We start with a 91-residue minibinder that lays the edge of its sheet against a strand of the target, with a helix resting on the neighbouring surface. The target is a short-chain dehydrogenase reductase 2a-like protein from Cryptomeria japonica. Every structure and outcome here is computed, and none has been measured.

Target sequence: MHGIKHAGCVMIPKRKGSIISTASISAIVGGLTPYSYTASKHAIIGLSKNGAAELEKYVIGVNCISPALVVTDMRLNYVGMAPSAEAKAKVEPTAQGVAPLKEASLQAEDIAQAALYLASEDSKYVSGHNMVIDGGVTVVRDENAVFGKY

Starting binder: PPSINVYLDDDGTIFIVAKSDKGPQIIMRFEGSISESQYEEILEKVRKVLEKYGIKASVSPSPRPSISADADPSDIELAKEIIKLLIELLA

A model of the two together, with the target as the first chain:
Amino acid sequence: MHGIKHAGCVMIPKRKGSIISTASISAIVGGLTPYSYTASKHAIIGLSKNGAAELEKYVIGVNCISPALVVTDMRLNYVGMAPSAEAKAKVEPTAQGVAPLKEASLQAEDIAQAALYLASEDSKYVSGHNMVIDGGVTVVRDENAVFGKY
Amino acid sequence: PPSINVYLDDDGTIFIVAKSDKGPQIIMRFEGSISESQYEEILEKVRKVLEKYGIKASVSPSPRPSISADADPSDIELAKEIIKLLIELLA
């Protein structure tokens, strides 16, 4: 990834910084996105770890954010739908899955807040991390939950 | 001096490079294959967010347009709006 090396070159003289890349839950579970998109998101996570190792001596954090898919106007246009709240509501269940966190959908705001945390000094000890923002869909199975049955 | 810059690299990745006088440099990367028209739309929207905050952005000429602004990334609301915009358009 040229971007991580380029960013490192700019930051090294200052010995401060945070590099944040957007990956995807498509790098965690298969079948969500086309082959090339899936492969590129795996690569981002892997190369980010190399960047974290290379840049740690310069006090530069290198992390990824892996969200579930956000249904945006651009994505709706890409699939041939005019942007609207109705079109978004129609596509969101497919794009984001059925998340264990009920009554919420992923918004760009949620991802931006994670990026701000990783960019701040509040995350100074976080590096080489892949922060997954998916409402638990990649790690929790709802159909066998014991806590909600009783 | 404090600045926020947005540019597109040869691989189709959009970068936000944010500097402050006393804080860390922040680089965000948004990977994706985007068309030239999509990139130009993104730049215009970033320019409008900056204008909303009273910031006049410089748009550099070819070979690829980019935005440079004398803006302080420690302004959390401005930084959040720019990040949110790019996530909405690219992620």
């Amino acid at each position: 990834m040229h971007g991580i090396k380029h960013a490192g070159c700019v930051m090294i003289p200052k010995r401060k910084g945070s590099i944040i890349s957007t990956a995807s839950i498509s790098a965690i579970v298969g079948g969500l996105t086309p082959y090339s998109y899936t492969a590129s998101k795996h690569a981002i996570i892997g190369l980010s770890k190399n960047g974290a190792a290379e840049l740690e001596k310069y006090v530069i954090g290198v992390n990824c954010i892996s969200p579930a898919l956000v249904v945006t106007d651009m994505r709706l246009n890409y699939v041939g739908m005019a942007p609207s709240a109705e079109a978004k509501a129609k596509v969101e269940p497919t794009a984001q899955g059925v998340a264990p966190l009920k009554e919420a959908s992923l918004q760009a705001e949620d991802i931006a807040q994670a990026a701000l945390y990783l960019a701040s000094e509040d995350s100074k000890y976080v590096s080489g991390h892949n922060m997954v923002i998916d409402g638990g869909v990649t790690v929790v199975r709802d159909e066998n939950a014991v806590f909600g049955k009783y | 001096p404090p600045s926020i810059n947005v540019y597109l690299d040869d691989d189709g990745t959009i970068f936000i490079v944010a500097k402050s006088d006393k804080g860390p440099q922040i680089i965000m990367r948004f990977e994706g294959s985007i068309s030239e028209s999509q990139y130009e739309e993104i730049l215009e929207k970033v320019r409008k967010v900056l204008e909303k905050y009273g910031i006049k952005a410089s748009v550099s000429p070819s070979p690829r347009p980019s935005i440079s602004a004398d803006a302080d990334p420690s302004d959390i609301e401005l930084a959040k709006e720019i990040i949110k915009l790019l996530i909405e358009l690219l992620a």

The binder's third strand pairs with the target's, Q25, I27 and R29 making backbone hydrogen bonds to target S18, I20 and T22. On the binder's second helix, I83 and I87 cover a hydrophobic patch spanning target A108 to L116, while K80 and K84 form salt bridges with target E109. This design is our first template, the running best on which mutations are made.

The first variant is G23->V + I87->S. Binder G23 sits in a loop without lasting target contact, and I87 lies against target A108, I111 and A112. The pair is disfavored by the calculation. V23 finds no partner, S87 keeps only A108 and I111, and binder E88 loses its hydrogen bond to target T72. A small polar serine probably suits this greasy patch poorly, though the loop mutation may contribute.

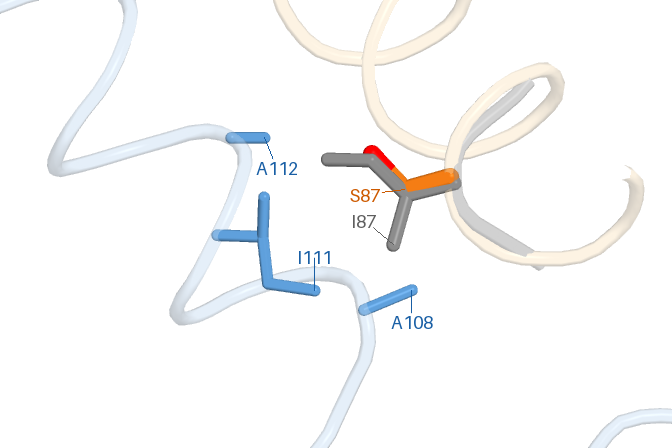
I87->S beside target A108, I111 and A112, with the old side chain gray, the new one orange and target residues blue. Throughout, dashed lines are the polar contacts of just the one model drawn; a bond that most other predictions lack is treated as absent in the text.

Next comes D11->E + I76->R. Loop residue D11 grazes target H2, and I76, on the second helix, only brushes target L116. This variant is expected to be a stronger binder and becomes the template, carrying both mutations forward. E11 has no stable contact, while R76 settles against L116. Arginine's long stem may cover the leucine while leaving its charge exposed, but the two mutations cannot be separated here.

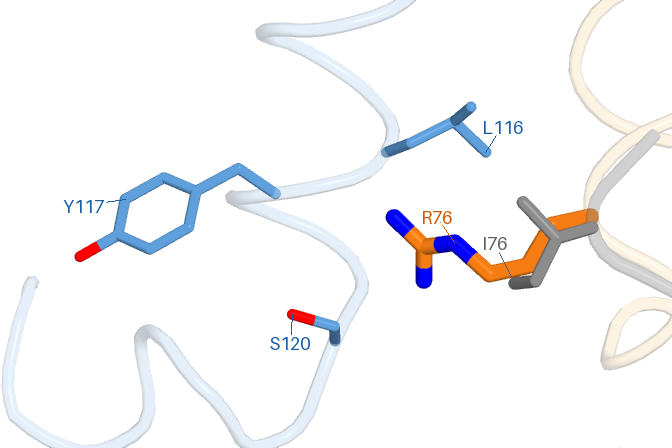
I76->R with target L116, Y117 and S120.

Now take G23->A + E31->T, in the loops flanking the pairing strand. G23 skims target R15, while E31 lies against target I44 and makes a backbone hydrogen bond with K41. We get what is expected to be a weaker binder. Neither new residue holds a contact, binder M28 leaves target I20 and A115, and R29 loses a bond to T22. The shorter, branched threonine may unsettle the strand's end, or position 23 may need glycine's flexibility.

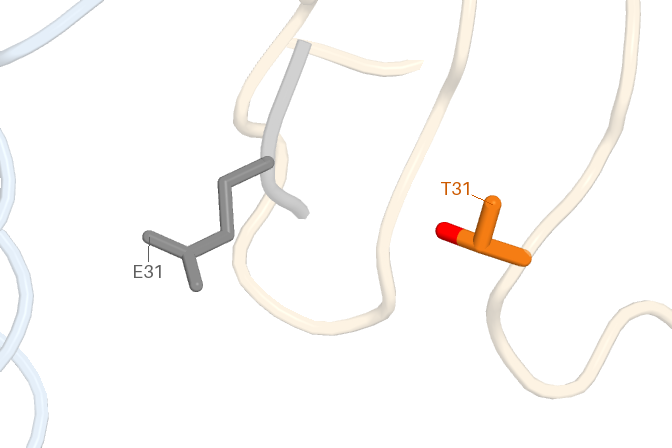
E31->T, with the old binder overlaid on the new pose and no target residue near enough to draw.

I27->T + R29->H changes the strand itself. I27 pairs with target S18 and I20, and R29 pairs with I20 and T22 while also hydrogen-bonding to S21. The calculation disfavors this variant. The binder shifts, T27 keeps only the I20 pairing, and H29 just grazes its former partners. Side chains evidently can influence backbone pairing, perhaps by altering how closely the strands approach.

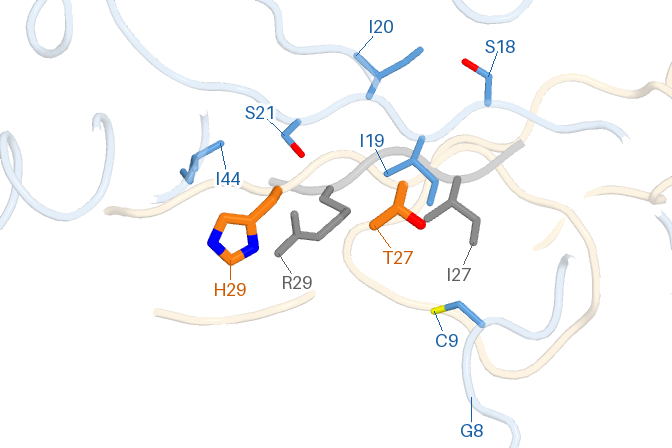
I27->T + R29->H with target S18, I19, I20, S21 and I44.

On the same strand we have Q25->N + M28->E. Q25 touches target M11 and pairs with K16 and S18, and M28 rests on target I20 and A115. The result is expected to be a weaker binder. N25 now meets A119, and E28 takes over the pairing with I20 and T22, suggesting that the strand has slipped by one residue. A carboxylate would plausibly avoid the hydrophobic spot that methionine filled.

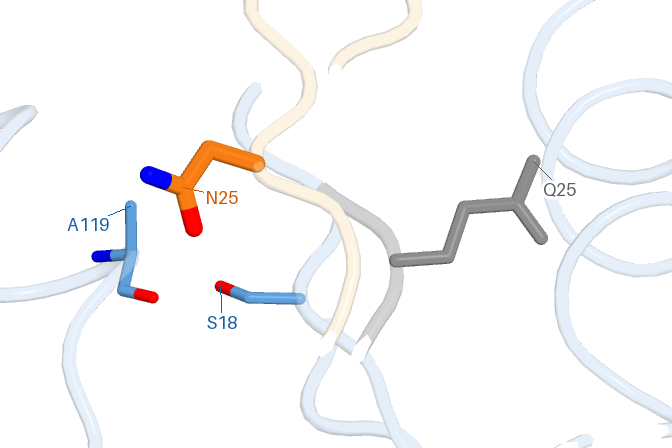
Q25->N near target S18 and A119, with the old binder overlaid on the new pose.

Consider E11->F + I87->A. E11 makes no regular target contact, whereas I87 covers target A108, I111 and A112. This combination is strongly disfavored by the calculation, which cannot place the binder with confidence. With no contacts to read, we can only suspect that alanine leaves the patch underfilled or that phenylalanine disturbs the loop.

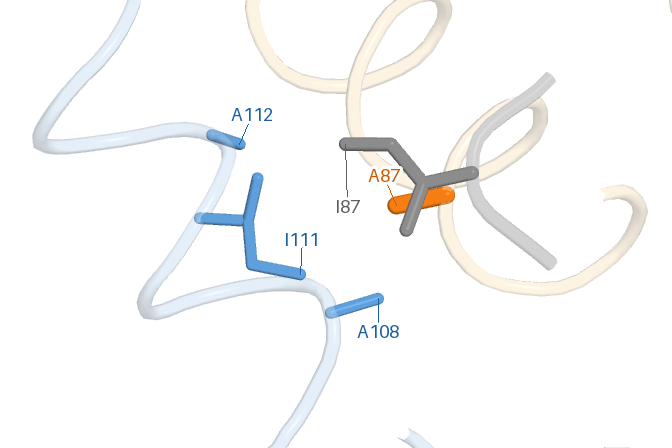
I87->A with target A108, I111 and A112.

In V17->I + F30->Q, V17 belongs to the second strand and has no settled target contact, and F30 leans on target T22. The calculation disfavors the pair. I17 brushes target V10, Q30 keeps T22 and adds a hydrogen bond to it, and binder P24 reaches target E121. These gains do not explain the outcome, though the phenyl ring may supply packing that glutamine cannot.

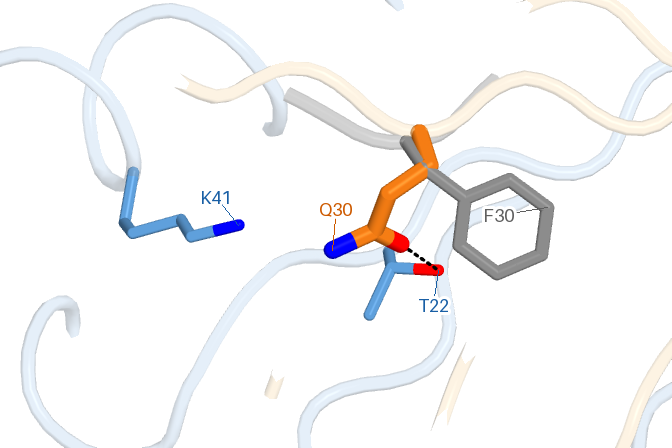
F30->Q with target T22 and K41.

F30->Y + R76->K makes two conservative substitutions, at residues that touch target T22 and L116 respectively. This variant is expected to be a much weaker binder. The pose moves, Y30 loses its contact, K76 scarcely reaches L116, and binder R29 no longer pairs with T22. There may be no room for tyrosine's hydroxyl, although lysine could share the blame.

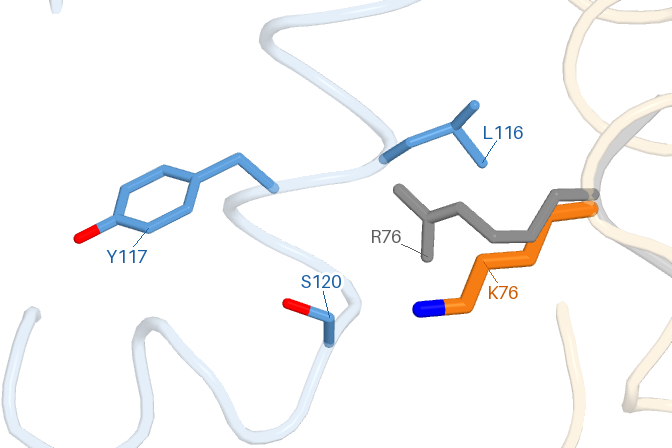
R76->K with target L116, Y117 and S120.

With R29->I + R76->I, we replace the arginine bonded to target I20, S21 and T22, and the one lying on L116. Predicted binding is essentially unchanged, so the template stays. I29 preserves the backbone pairing and nestles against target G3, I4 and S21, while I76 only brushes L116. Binder Y7 and F15 also reach target H6, and I27 reaches V10. Neither arginine seems indispensable, though gains around the strand could mask a loss at 76.

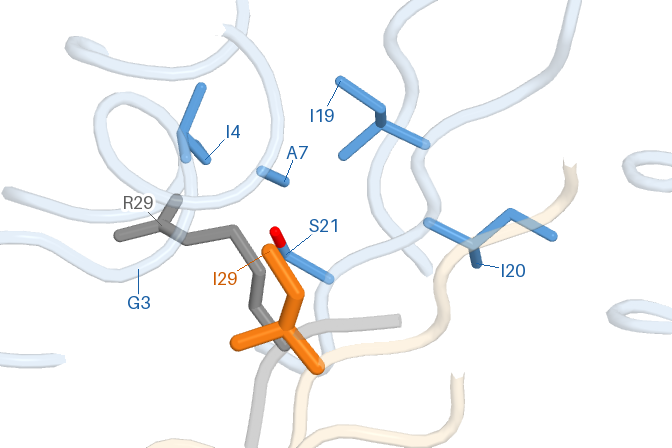
R29->I with target G3, I4, A7, I19, I20 and S21.

We turn to P24->E + I27->F. Loop residue P24 touches target K16, and I27 pairs with target S18 and I20. The calculation has no real preference, and the template is retained. F27 keeps both pairings and adds contact with target I19, but E24 lands near the like-charged target E121, and binder R29 loses its bond to S21. Added packing and repulsion may cancel.

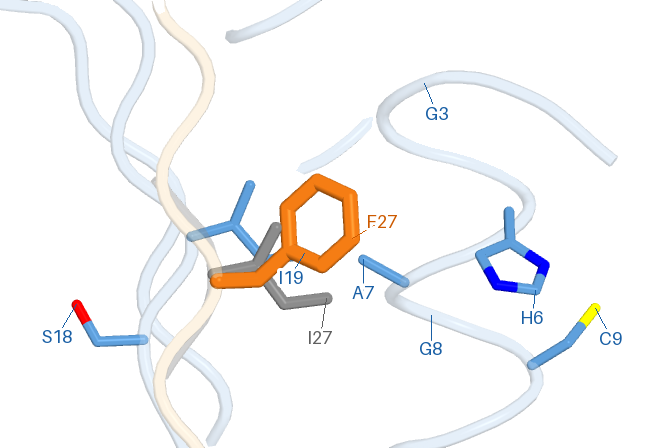
I27->F with target G3, H6, A7, S18 and I19.

R76->V + K84->Y alters the second helix, where R76 contacts target L116 and K84 contacts A108 and E109. Here the variant is heavily disfavored by the calculation. V76 falls out of contact. Y84 keeps both neighbours and hydrogen-bonds to E109, but binder K80 loses its salt bridge to that glutamate. Giving up both charge pairing and coverage of L116 is a likely cause.

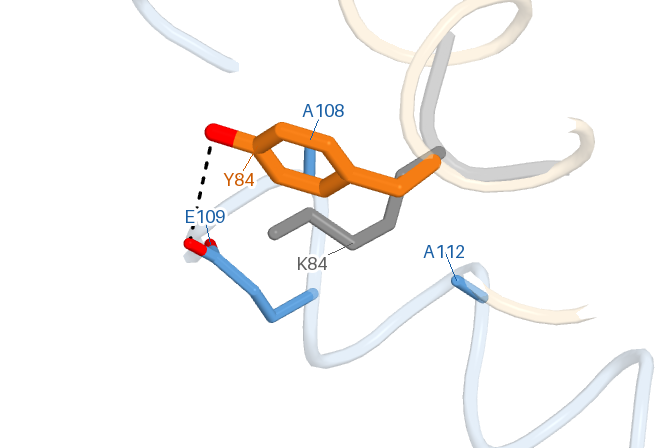
K84->Y with target A108, E109 and A112.

For E41->Y + L89->Y, E41 sits on the first helix with no consistent target contact, and L89, on the second, touches target M74. This is expected to bind about as well as the template, which we keep. Y41 remains unengaged, and Y89 grazes target D73 and M74, suggesting that this peripheral contact matters little.

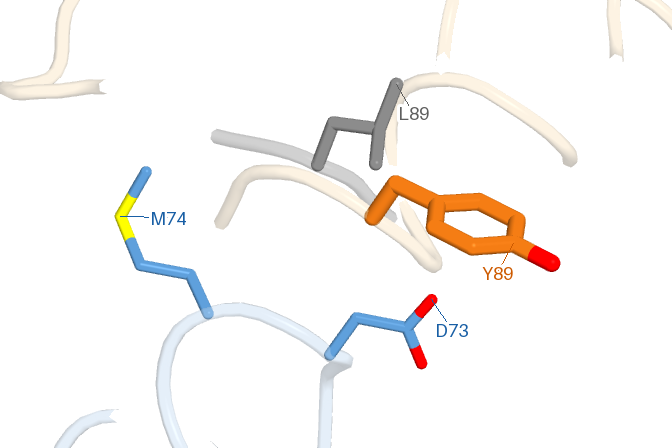
L89->Y with target D73 and M74.

Then there is R76->M + K80->M. R76 rests on target L116, as does K80, which also forms a salt bridge with E109. A weaker binder is expected. Both methionines touch L116, and M80 adds target A112 and Q113, but the salt bridge disappears and binder I83 leaves target A115. Hydrophobic contact apparently fails to replace the charge pair.

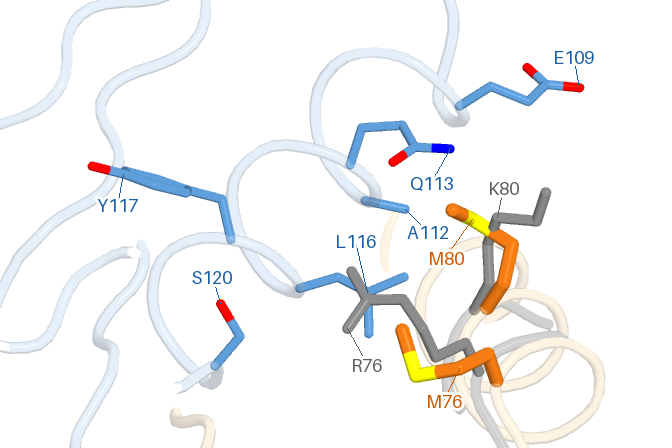
R76->M + K80->M with target E109, A112, Q113 and L116.

I87->V + E88->F changes the residue covering target A108, I111 and A112, along with its neighbour, which touches A108 and makes a backbone hydrogen bond with T72. The calculation scarcely distinguishes this from the template, so neither mutation is kept. V87 holds A108 and I111, and F88 lies against A108 and the target's K88. Valine loses A112 just as serine did, so retained hydrophobic bulk may be what counts, possibly helped by F88.

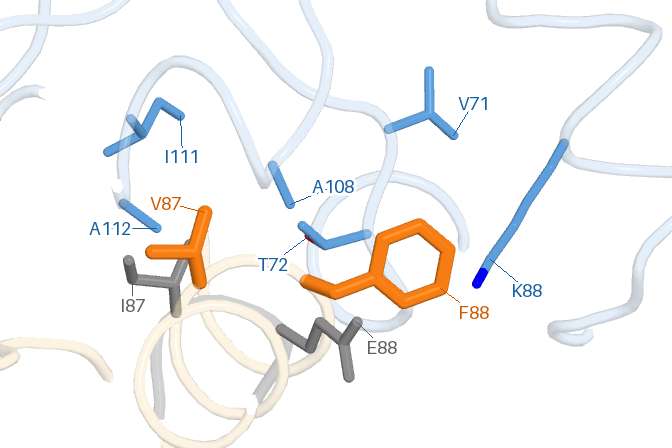
I87->V + E88->F with target T72, K88, A108, I111 and A112.

At the binder's C-terminus we have L90->V + A91->L. L90 has no persistent target contact, and A91 lightly touches target L69, V70 and R75. This variant is favored by the calculation, and both mutations enter the template. V90 brushes R75, while L91 reaches target T22 and makes a backbone hydrogen bond with R75. The larger terminal side chain may fill space beside the strand pairing, though its effect is not isolated.

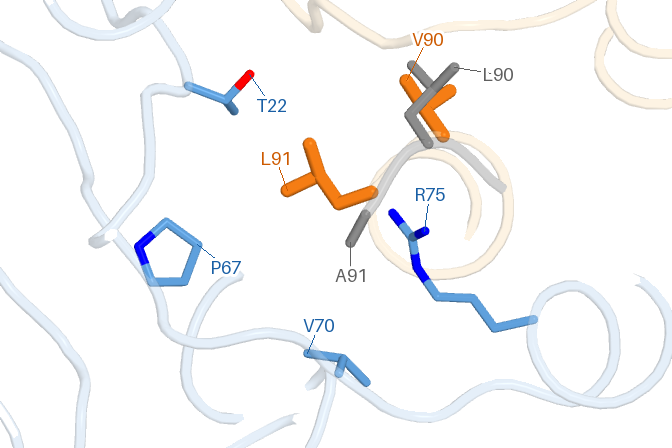
L90->V + A91->L with target T22, P67, V70 and R75.

The best design overall thus carries D11->E + I76->R + L90->V + A91->L. It is expected to be a much stronger binder than the starting design, and its interface is modelled with confidence. In that model, binder R76 also hydrogen-bonds to target Q113.

Final binder: PPSINVYLDDEGTIFIVAKSDKGPQIIMRFEGSISESQYEEILEKVRKVLEKYGIKASVSPSPRPSISADADPSDRELAKEIIKLLIELVL

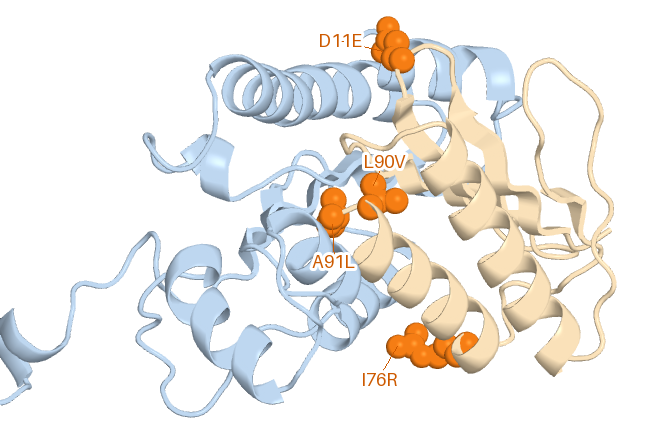
The final complex, with the target pale blue, the binder pale orange and the side chains that differ from the start as orange spheres.

So what does this target want? Bearing in mind that the mutations came in pairs, the predictions favor a strand paired in register with target S18, I20 and T22. That goes with a sizeable hydrophobic residue at binder position 27, methionine at 28, arginine or isoleucine at 29, and phenylalanine at 30, flanked by G23 and E31. Along the helix, they favor hydrophobic side chains at 83 and 87 over the target's alanine-rich patch, and lysines at 80 and 84 facing target E109. Both improvements come with added reach at the margins, R76 toward target L116 and L91 toward T22.

The predictions argue against serine or alanine at binder position 87, a charge at 28, polar groups at 30, and any substitution that disrupts the strand pairing or the salt bridge between binder K80 and target E109.